# Designing a nanobody against a bacterial SMc04008-like domain protein

Target sequence: MTDTRTELEAAVFRRLVQHLRDRPEVQNIDLMNLAGFCRNCLSNWYADAAAEKGEPIDKEAARELVYGMPYAEWKARHQTEATPEQQAAFAAKQAAAHKA

Starting nanobody: QVQLVESGGGLVQAGDSLRLSCAASGRTSSISAMAWFRQAPGKEREFVAAINENVDQTYYADSVRGRFTISKDNAKNTVNLRMNSLKSEDTAIYYCAANTGGLFVDLPNENDYNYWGQGTQVTVSS

Co-folded model of the target and the binder:
Amino acid sequence: MTDTRTELEAAVFRRLVQHLRDRPEVQNIDLMNLAGFCRNCLSNWYADAAAEKGEPIDKEAARELVYGMPYAEWKARHQTEATPEQQAAFAAKQAAAHKA
Amino acid sequence: QVQLVESGGGLVQAGDSLRLSCAASGRTSSISAMAWFRQAPGKEREFVAAINENVDQTYYADSVRGRFTISKDNAKNTVNLRMNSLKSEDTAIYYCAANTGGLFVDLPNENDYNYWGQGTQVTVSS
């Protein structure tokens, strides 16, 4: 991968993360139900990549990179309890993954 | 890997409370779910409670709902199970389990968990 491609991919990632930060009303369960990933998935993938490069970071540090604040603070400010509808949709996807 | 170590088990009387802890170490950033299962002598292992880390939601078996509370202490990489109003049928070895890398984990299904602790004994006498 060239240095230029790496820089472009990094710029896109930063843009994606900022886009998500600008829409805090979108719950992680909404993202999971829609697209199969969420903010915590991005932070986990970042931490996994860091570990593969021999430079592991802890889970909360990776979350802070994605959320732009400590995760506990983001939850207190923005996370709502899942509605029965959100939970039912998530459970259906869990069941489908189990049968696969 | 991920290593899980349970603690907090013991002998208590019916009606008492007890708190179990599960300390996670290793590549804990990859954990997508953590759960408690239990196995009574001569019975199959059964689901107790879980946290889905990706959406930060909790789930409980019907037999423990309202009595047990699962929670996560992210600073300590520790999952706790607070058990209130214990009954003799709660007597079991309690196991901590973790899923890594999953997006949609079937939380009650023990086969969806890749890492397991050694277990901690809880005995409830009448």

The site on this SMc04008-like domain-containing protein is mostly helical. The binder's CDR1 loop lies near target Asp48 and Lys59, CDR2 reaches target Asn40 and Lys75, and CDR3 runs along target Gln94 and His98. CDR2 and CDR3 share a hydrophobic patch around target Met32 and Phe90.

All structures and binding effects here are computed, not measured. Numbering is sequential along each chain, with no antibody scheme, and every edit is to the binder.

## CDR3 and the surrounding contacts

What is your verdict on D106N with D112E: a help, a hindrance or neither?

Result: A predicted help, and both edits carry forward. In CDR3, Asp106 hydrogen-bonds to target His98, whereas Asn106 rests against target Gln94. Glu112 is longer than Asp112 and brushes target Ala97 and Lys99 as well as His98. Neither edit can take the credit alone.

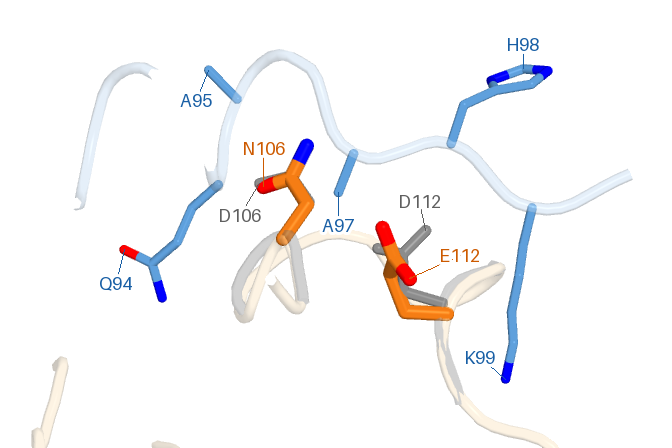
D106N and D112E near target Gln94, His98 and Lys99, with old side chains gray, new ones orange and target residues blue. In every panel, a dashed line is a polar contact in that particular model; some don't hold up in repeat predictions, and the text doesn't count them.

What do R27T and F104Y together do to binding?

Result: Decline, and the predicted drop is large. Before the edits, Arg27 in CDR1 forms a salt bridge with target Asp48, and Phe104 in CDR3 sits on the hydrophobic patch. Threonine removes the charge and tyrosine adds a hydroxyl, but the variant has no reliable pose in which to inspect either.

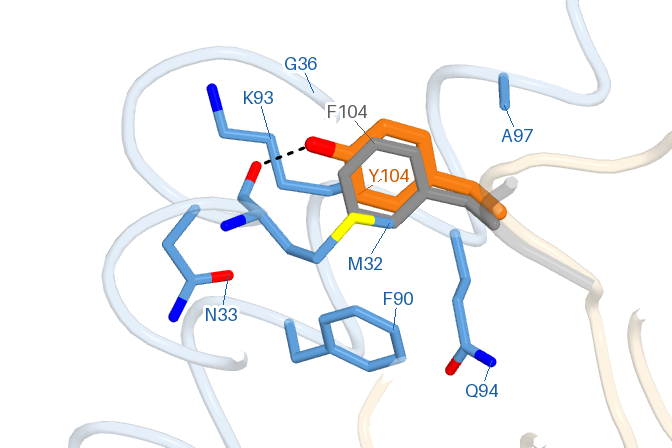
F104Y beside target Met32, Phe90 and Gln94.

Does the variant with R27Y, N54Y and N111M outperform the best design so far?

Result: No, it is predicted to underperform. Tyr27 trades the salt bridge for packing against target Ala51. In CDR2, Tyr54 adds packing on target Cys38 and Asn40 but lacks Asn54's hydrogen bond to target Asn44. Position 111 in CDR3 loses a faint contact with target Lys99. The added packing may not repay the lost polar bonds.

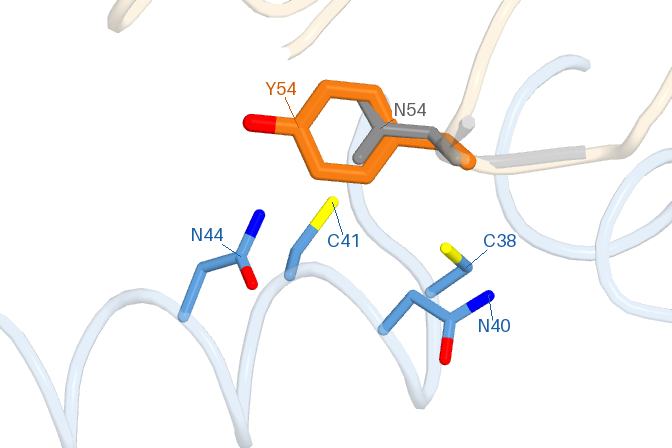
N54Y beside target Cys38, Asn40, Cys41 and Asn44.

Is F104Y alone a help, a hindrance or neither?

Result: A hindrance, by prediction. Tyr104 keeps Phe104's contacts with target Met32, Gly36, Phe90, Lys93 and Gln94, reaches target Ala97, and hydrogen-bonds to the backbone of target Met32. Burying a hydroxyl may cost more than that bond returns.

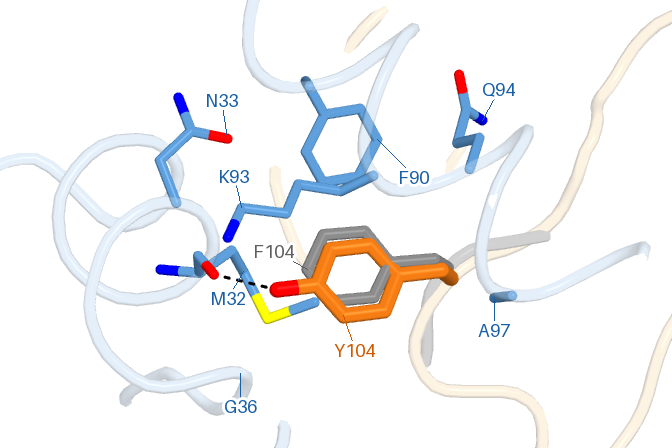
F104Y among target Met32, Gly36, Phe90 and Ala97.

What verdict describes the binding effect of V105S?

Result: None, as modelled, so Val105 stays for now. Valine and serine both hydrogen-bond to target Gln94 through the backbone, which probably leaves this CDR3 side chain some freedom.

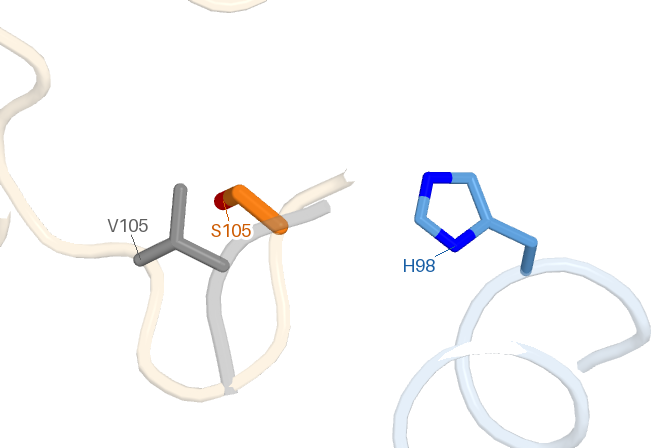
V105S near target His98.

## CDR1 and its neighbouring loops

Would you say S29N beats the best design so far?

Result: No, it is expected to bind far worse. Ser29 in CDR1 lies against target Lys59, and with asparagine there the binder finds no dependable placement. The space may suit only a small side chain.

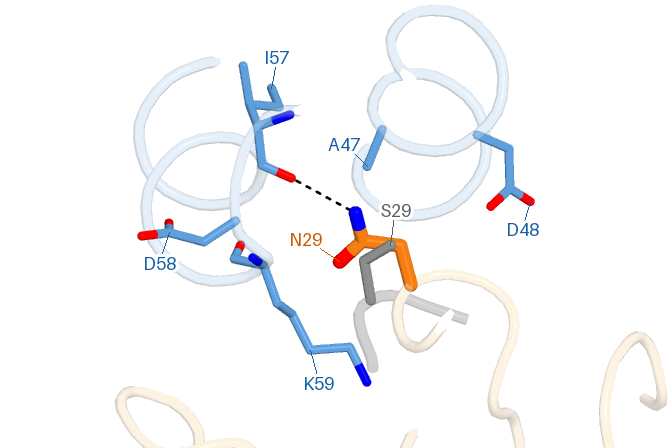
S29N near target Ala47, Asp48 and Lys59.

How do you judge L107S: help, hindrance or neither?

Result: A predicted hindrance. Leu107 only grazes target Gln94, and Ser107 makes no lasting contact. So small a change in contacts explains little, though leucine may support the shape of CDR3.

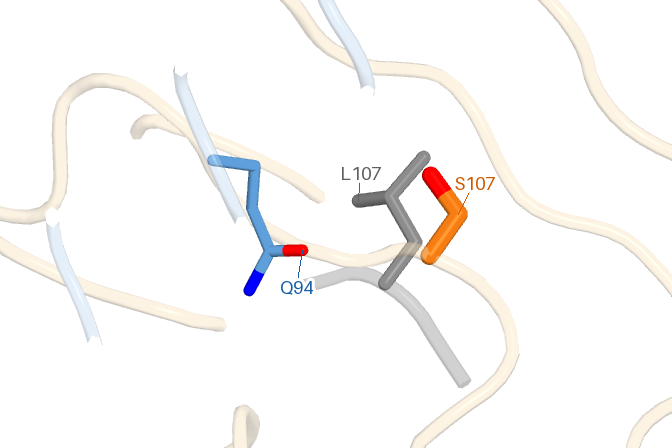
L107S near target Gln94.

Can you sum up the effect of S29L with N114D?

Result: Decline, computed to be steep, with no trustworthy pose. Asn114 in CDR3 has no regular target contact to lose. Leucine again enlarges position 29, which fits the idea of crowding, although the new charge at 114 could contribute.

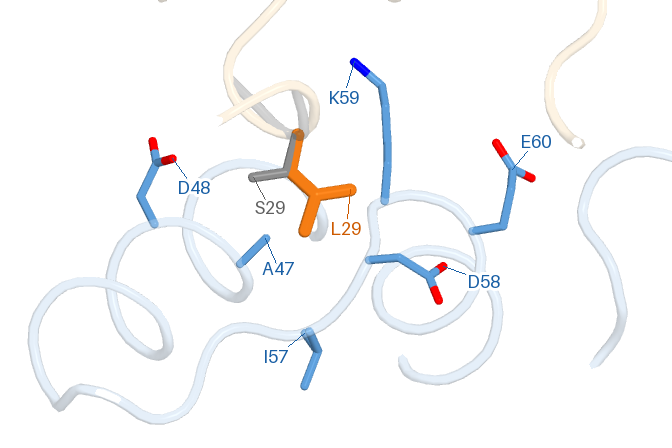
S29L, overlaid on the earlier design's pose, near target Asp48, Lys59 and Glu60.

Does D56S with N106D outperform the best design so far?

Result: No, it falls far short in the prediction, and its pose is uncertain. Asp56 in CDR2 forms a salt bridge with target Lys75 and hydrogen-bonds to target Tyr71 and Gln79, a network that neutral serine is unlikely to replace. N106D also reverses an earlier edit, so the cause may be shared.

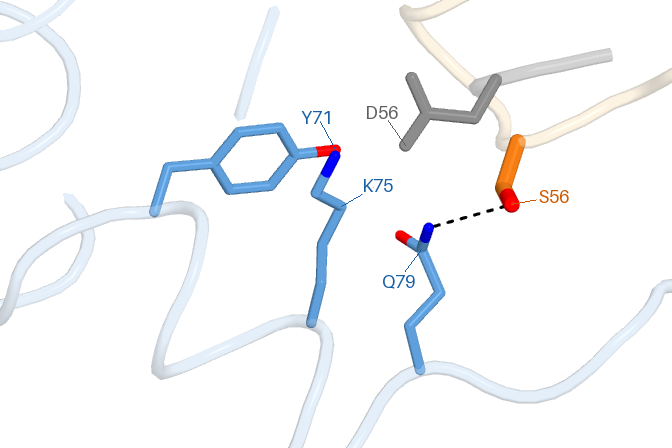
D56S beside target Tyr71, Lys75 and Gln79.

## CDR2 and the hydrophobic patch

What is your verdict on S30T, N54L and V105S together?

Result: A predicted help, and all three carry forward. Leu54 gives up Asn54's hydrogen bond to target Asn44, keeps the backbone bond to target Asn40, and packs against target Asn40 and Cys41. Thr30 in CDR1 skims target Asp48 as serine does, and Ser105 keeps its bond to target Gln94. Binder Thr28 also gains a backbone bond to target Lys59.

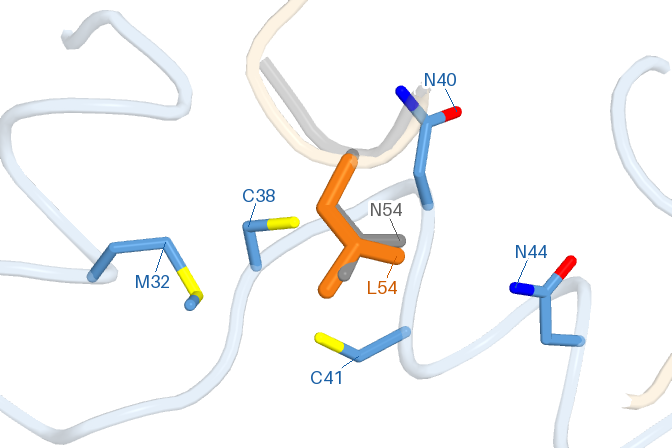
N54L beside target Asn40, Cys41 and Asn44.

What follows from E53S, F104Y and N106T?

Result: Decline, predicted to be severe, and no pose is convincing. Serine removes the charge that pairs Glu53 in CDR2 with target Lys59. Threonine replaces Asn106, by now resting on target His98, and Tyr104 is already unfavorable alone. Their shares cannot be separated.

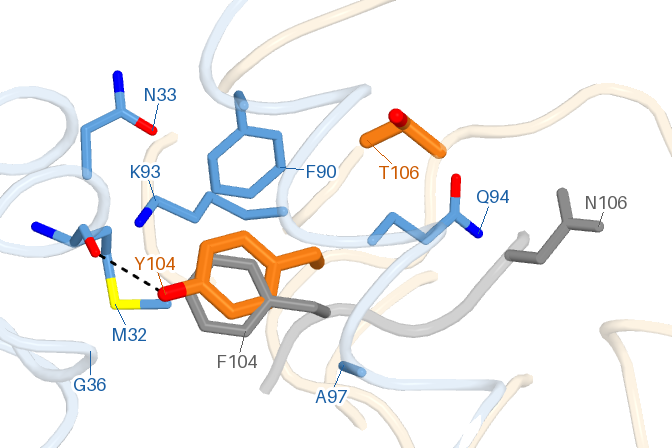
F104Y and N106T, with target Met32, Phe90 and Gln94.

Does L54N with S105V do better than the best design so far?

Result: No, it is modelled to do worse. Both backbone bonds survive, but Asn54 lacks leucine's packing on target Asn40 and Cys41. Since the valine and serine exchange at 105 makes little difference alone, Leu54 is the likely source of the earlier gain.

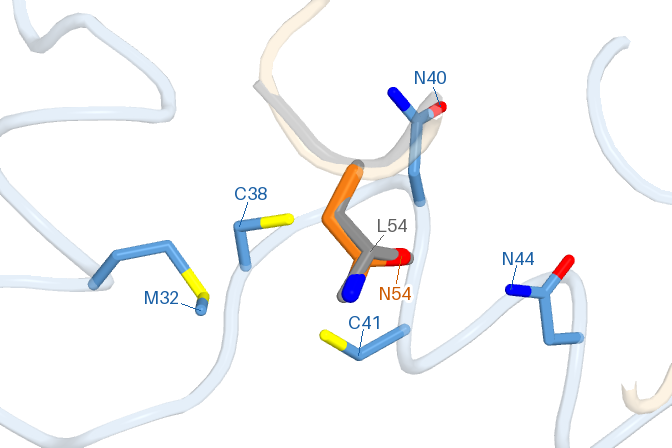
L54N beside target Asn40 and Cys41.

Is F104H a help, a hindrance or neither?

Result: A large hindrance, as computed. His104 retains most of Phe104's contacts, losing target Gly36 and gaining target Ala97. Its ring is smaller and more polar, so the result suggests, as tyrosine's does, that this patch prefers a nonpolar ring.

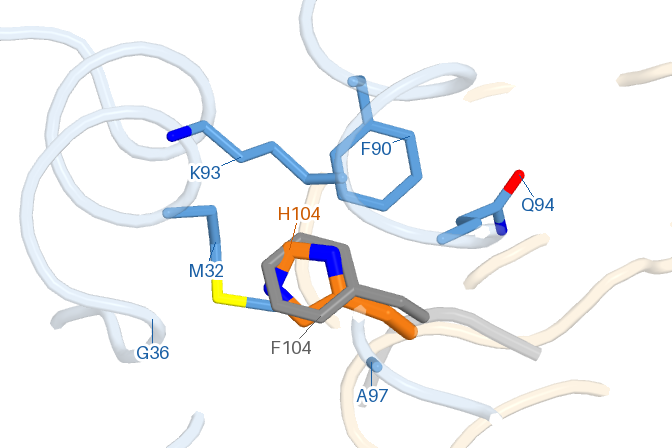
F104H among target Met32, Gly36, Phe90 and Ala97.

Which word fits the binding effect of Y59V with F104L?

Result: Decline, a large one by prediction, with the binder's placement unresolved. Tyr59 in CDR2 only lightly touches target Phe90 and Gln94, while Phe104 packs extensively. Both edits remove aromatic rings, so hydrophobicity alone may not suffice at 104, but leucine is not tested separately.

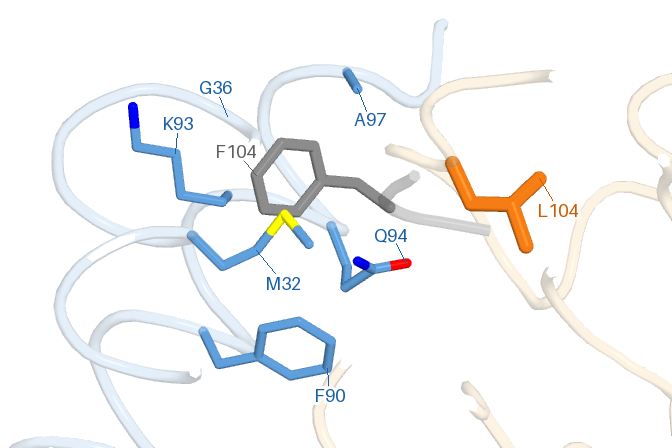
F104L among target Met32, Phe90 and Lys93.

Would you say Q57L outperforms the best design so far?

Result: Yes, it is predicted to outperform it, and the edit is kept. Gln57 in CDR2 hydrogen-bonds to target Gln87, whereas Leu57 packs against target Ile29, Gln87 and Phe90. Covering this largely nonpolar surface appears to be worth more than the hydrogen bond.

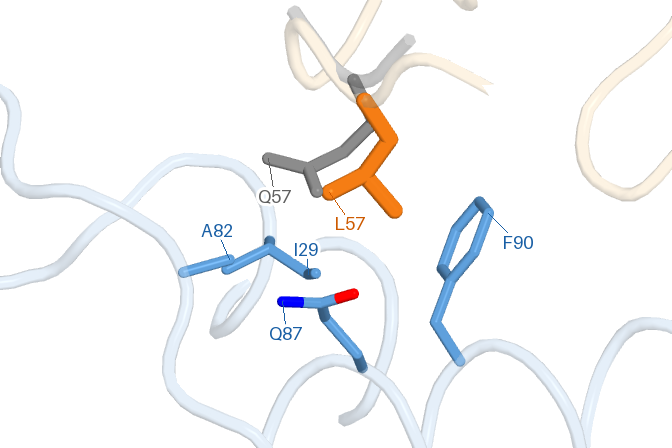
Q57L beside target Ile29, Gln87 and Phe90.

Do L57E and S105P together help, hinder or do neither?

Result: They hinder, according to the prediction. Glu57 restores the hydrogen bond to target Gln87 but loses leucine's packing, consistent with a nonpolar preference here. Pro105 keeps the backbone bond to target Gln94, though binder Tyr59 loses its own bond to that residue. Either edit could contribute.

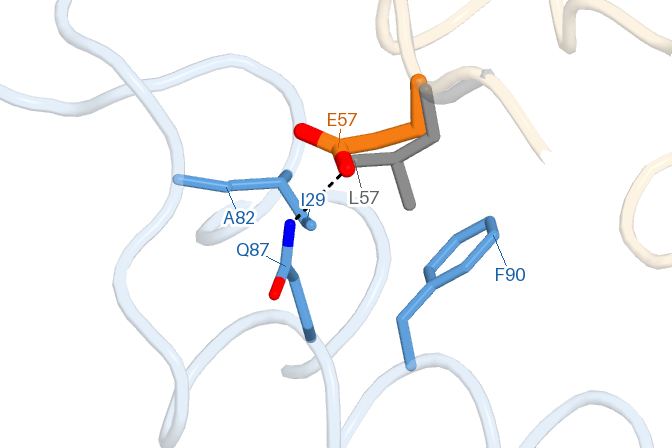
L57E beside target Ile29, Gln87 and Phe90.

## The edges of CDR1 and CDR3

How do R27T, L103K and S105I affect binding?

Result: Decline, modelled as large, and the pose shifts. Thr27 loses Arg27's hold on target Asp48 and Ala51. In CDR3, Lys103 brings a charge near target Gly36, Cys41 and Trp45, and lacks leucine's light contacts with target Met32 and Phe90. Ile105 no longer bonds to target Gln94, and binder Glu53 loses its salt bridge. No single cause is isolated.

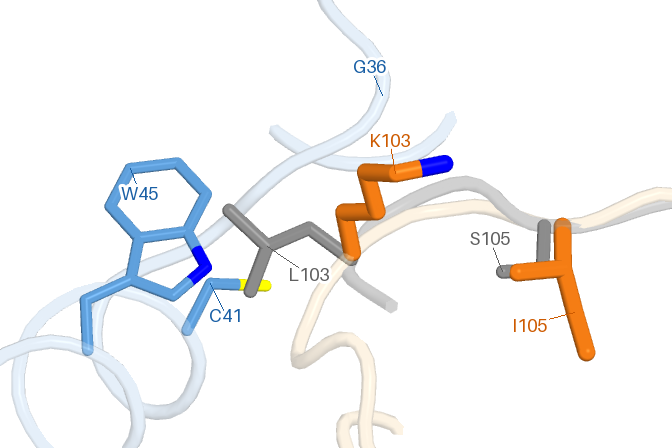
L103K and S105I, with the old binder overlaid on the new pose, and target Gly36, Cys41 and Trp45.

Does R27Y with I31L outperform the best design so far?

Result: No, it is expected to bind far less well. Tyr27 makes no stable target contact in place of arginine's salt bridge. Leu31 keeps Ile31's backbone bond to target Lys59, but binder Thr28 loses its own, and binder Ser29 leaves target Ala47. The missing charge plausibly loosens CDR1, though I31L may contribute.

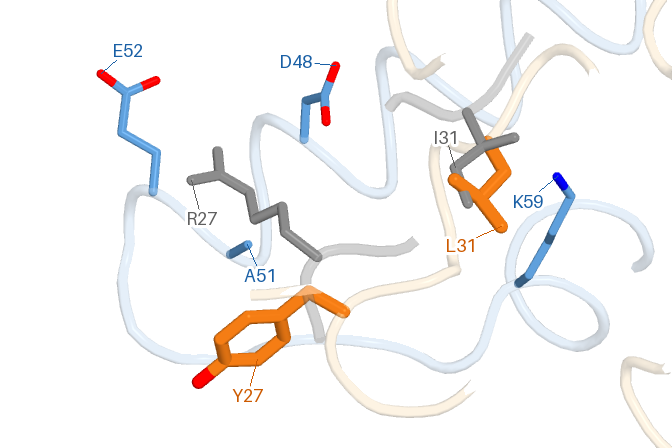
R27Y and I31L near target Asp48, Ala51 and Lys59.

## The whole interface

The best design overall carries S30T, N54L, Q57L, V105S, D106N and D112E. It is predicted to bind far better than the start, and its interface is modelled with confidence.

Final nanobody: QVQLVESGGGLVQAGDSLRLSCAASGRTSTISAMAWFRQAPGKEREFVAAINELVDLTYYADSVRGRFTISKDNAKNTVNLRMNSLKSEDTAIYYCAANTGGLFSNLPNENEYNYWGQGTQVTVSS

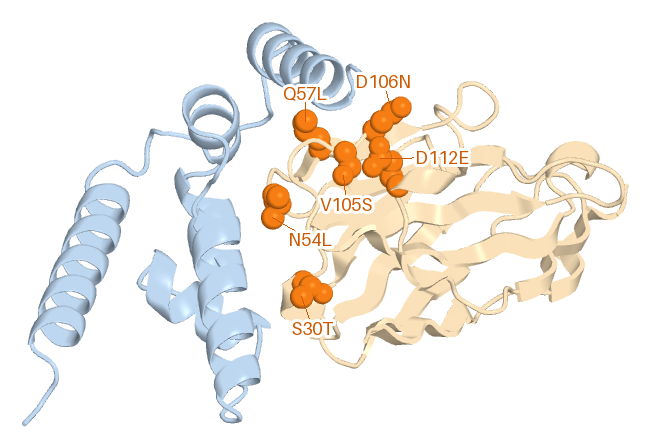
The final complex, with the target pale blue, the binder pale orange and side chains that differ from the start as orange spheres.

The predictions favor nonpolar side chains at the centre: binder Phe104 on target Met32 and Phe90, Val55 and Leu57 on target Ile29 and Phe90, and probably Leu54 on target Asn40 and Cys41. They also favor keeping Ser29 small and retaining Leu107. Binder Asn106 and Glu112, which end up against target His98, are favored as a pair, while position 105 accepts valine or serine.

Around this centre, the favored designs keep three salt bridges: binder Arg27 to target Asp48, binder Glu53 to target Lys59, and binder Asp56 to target Lys75. Every variant that replaces one of these binder residues is predicted to bind worse, although each has other edits too. The predictions advise against removing those charges, enlarging position 29, or putting polar side chains at 57 or 104, even when they offer a hydrogen bond.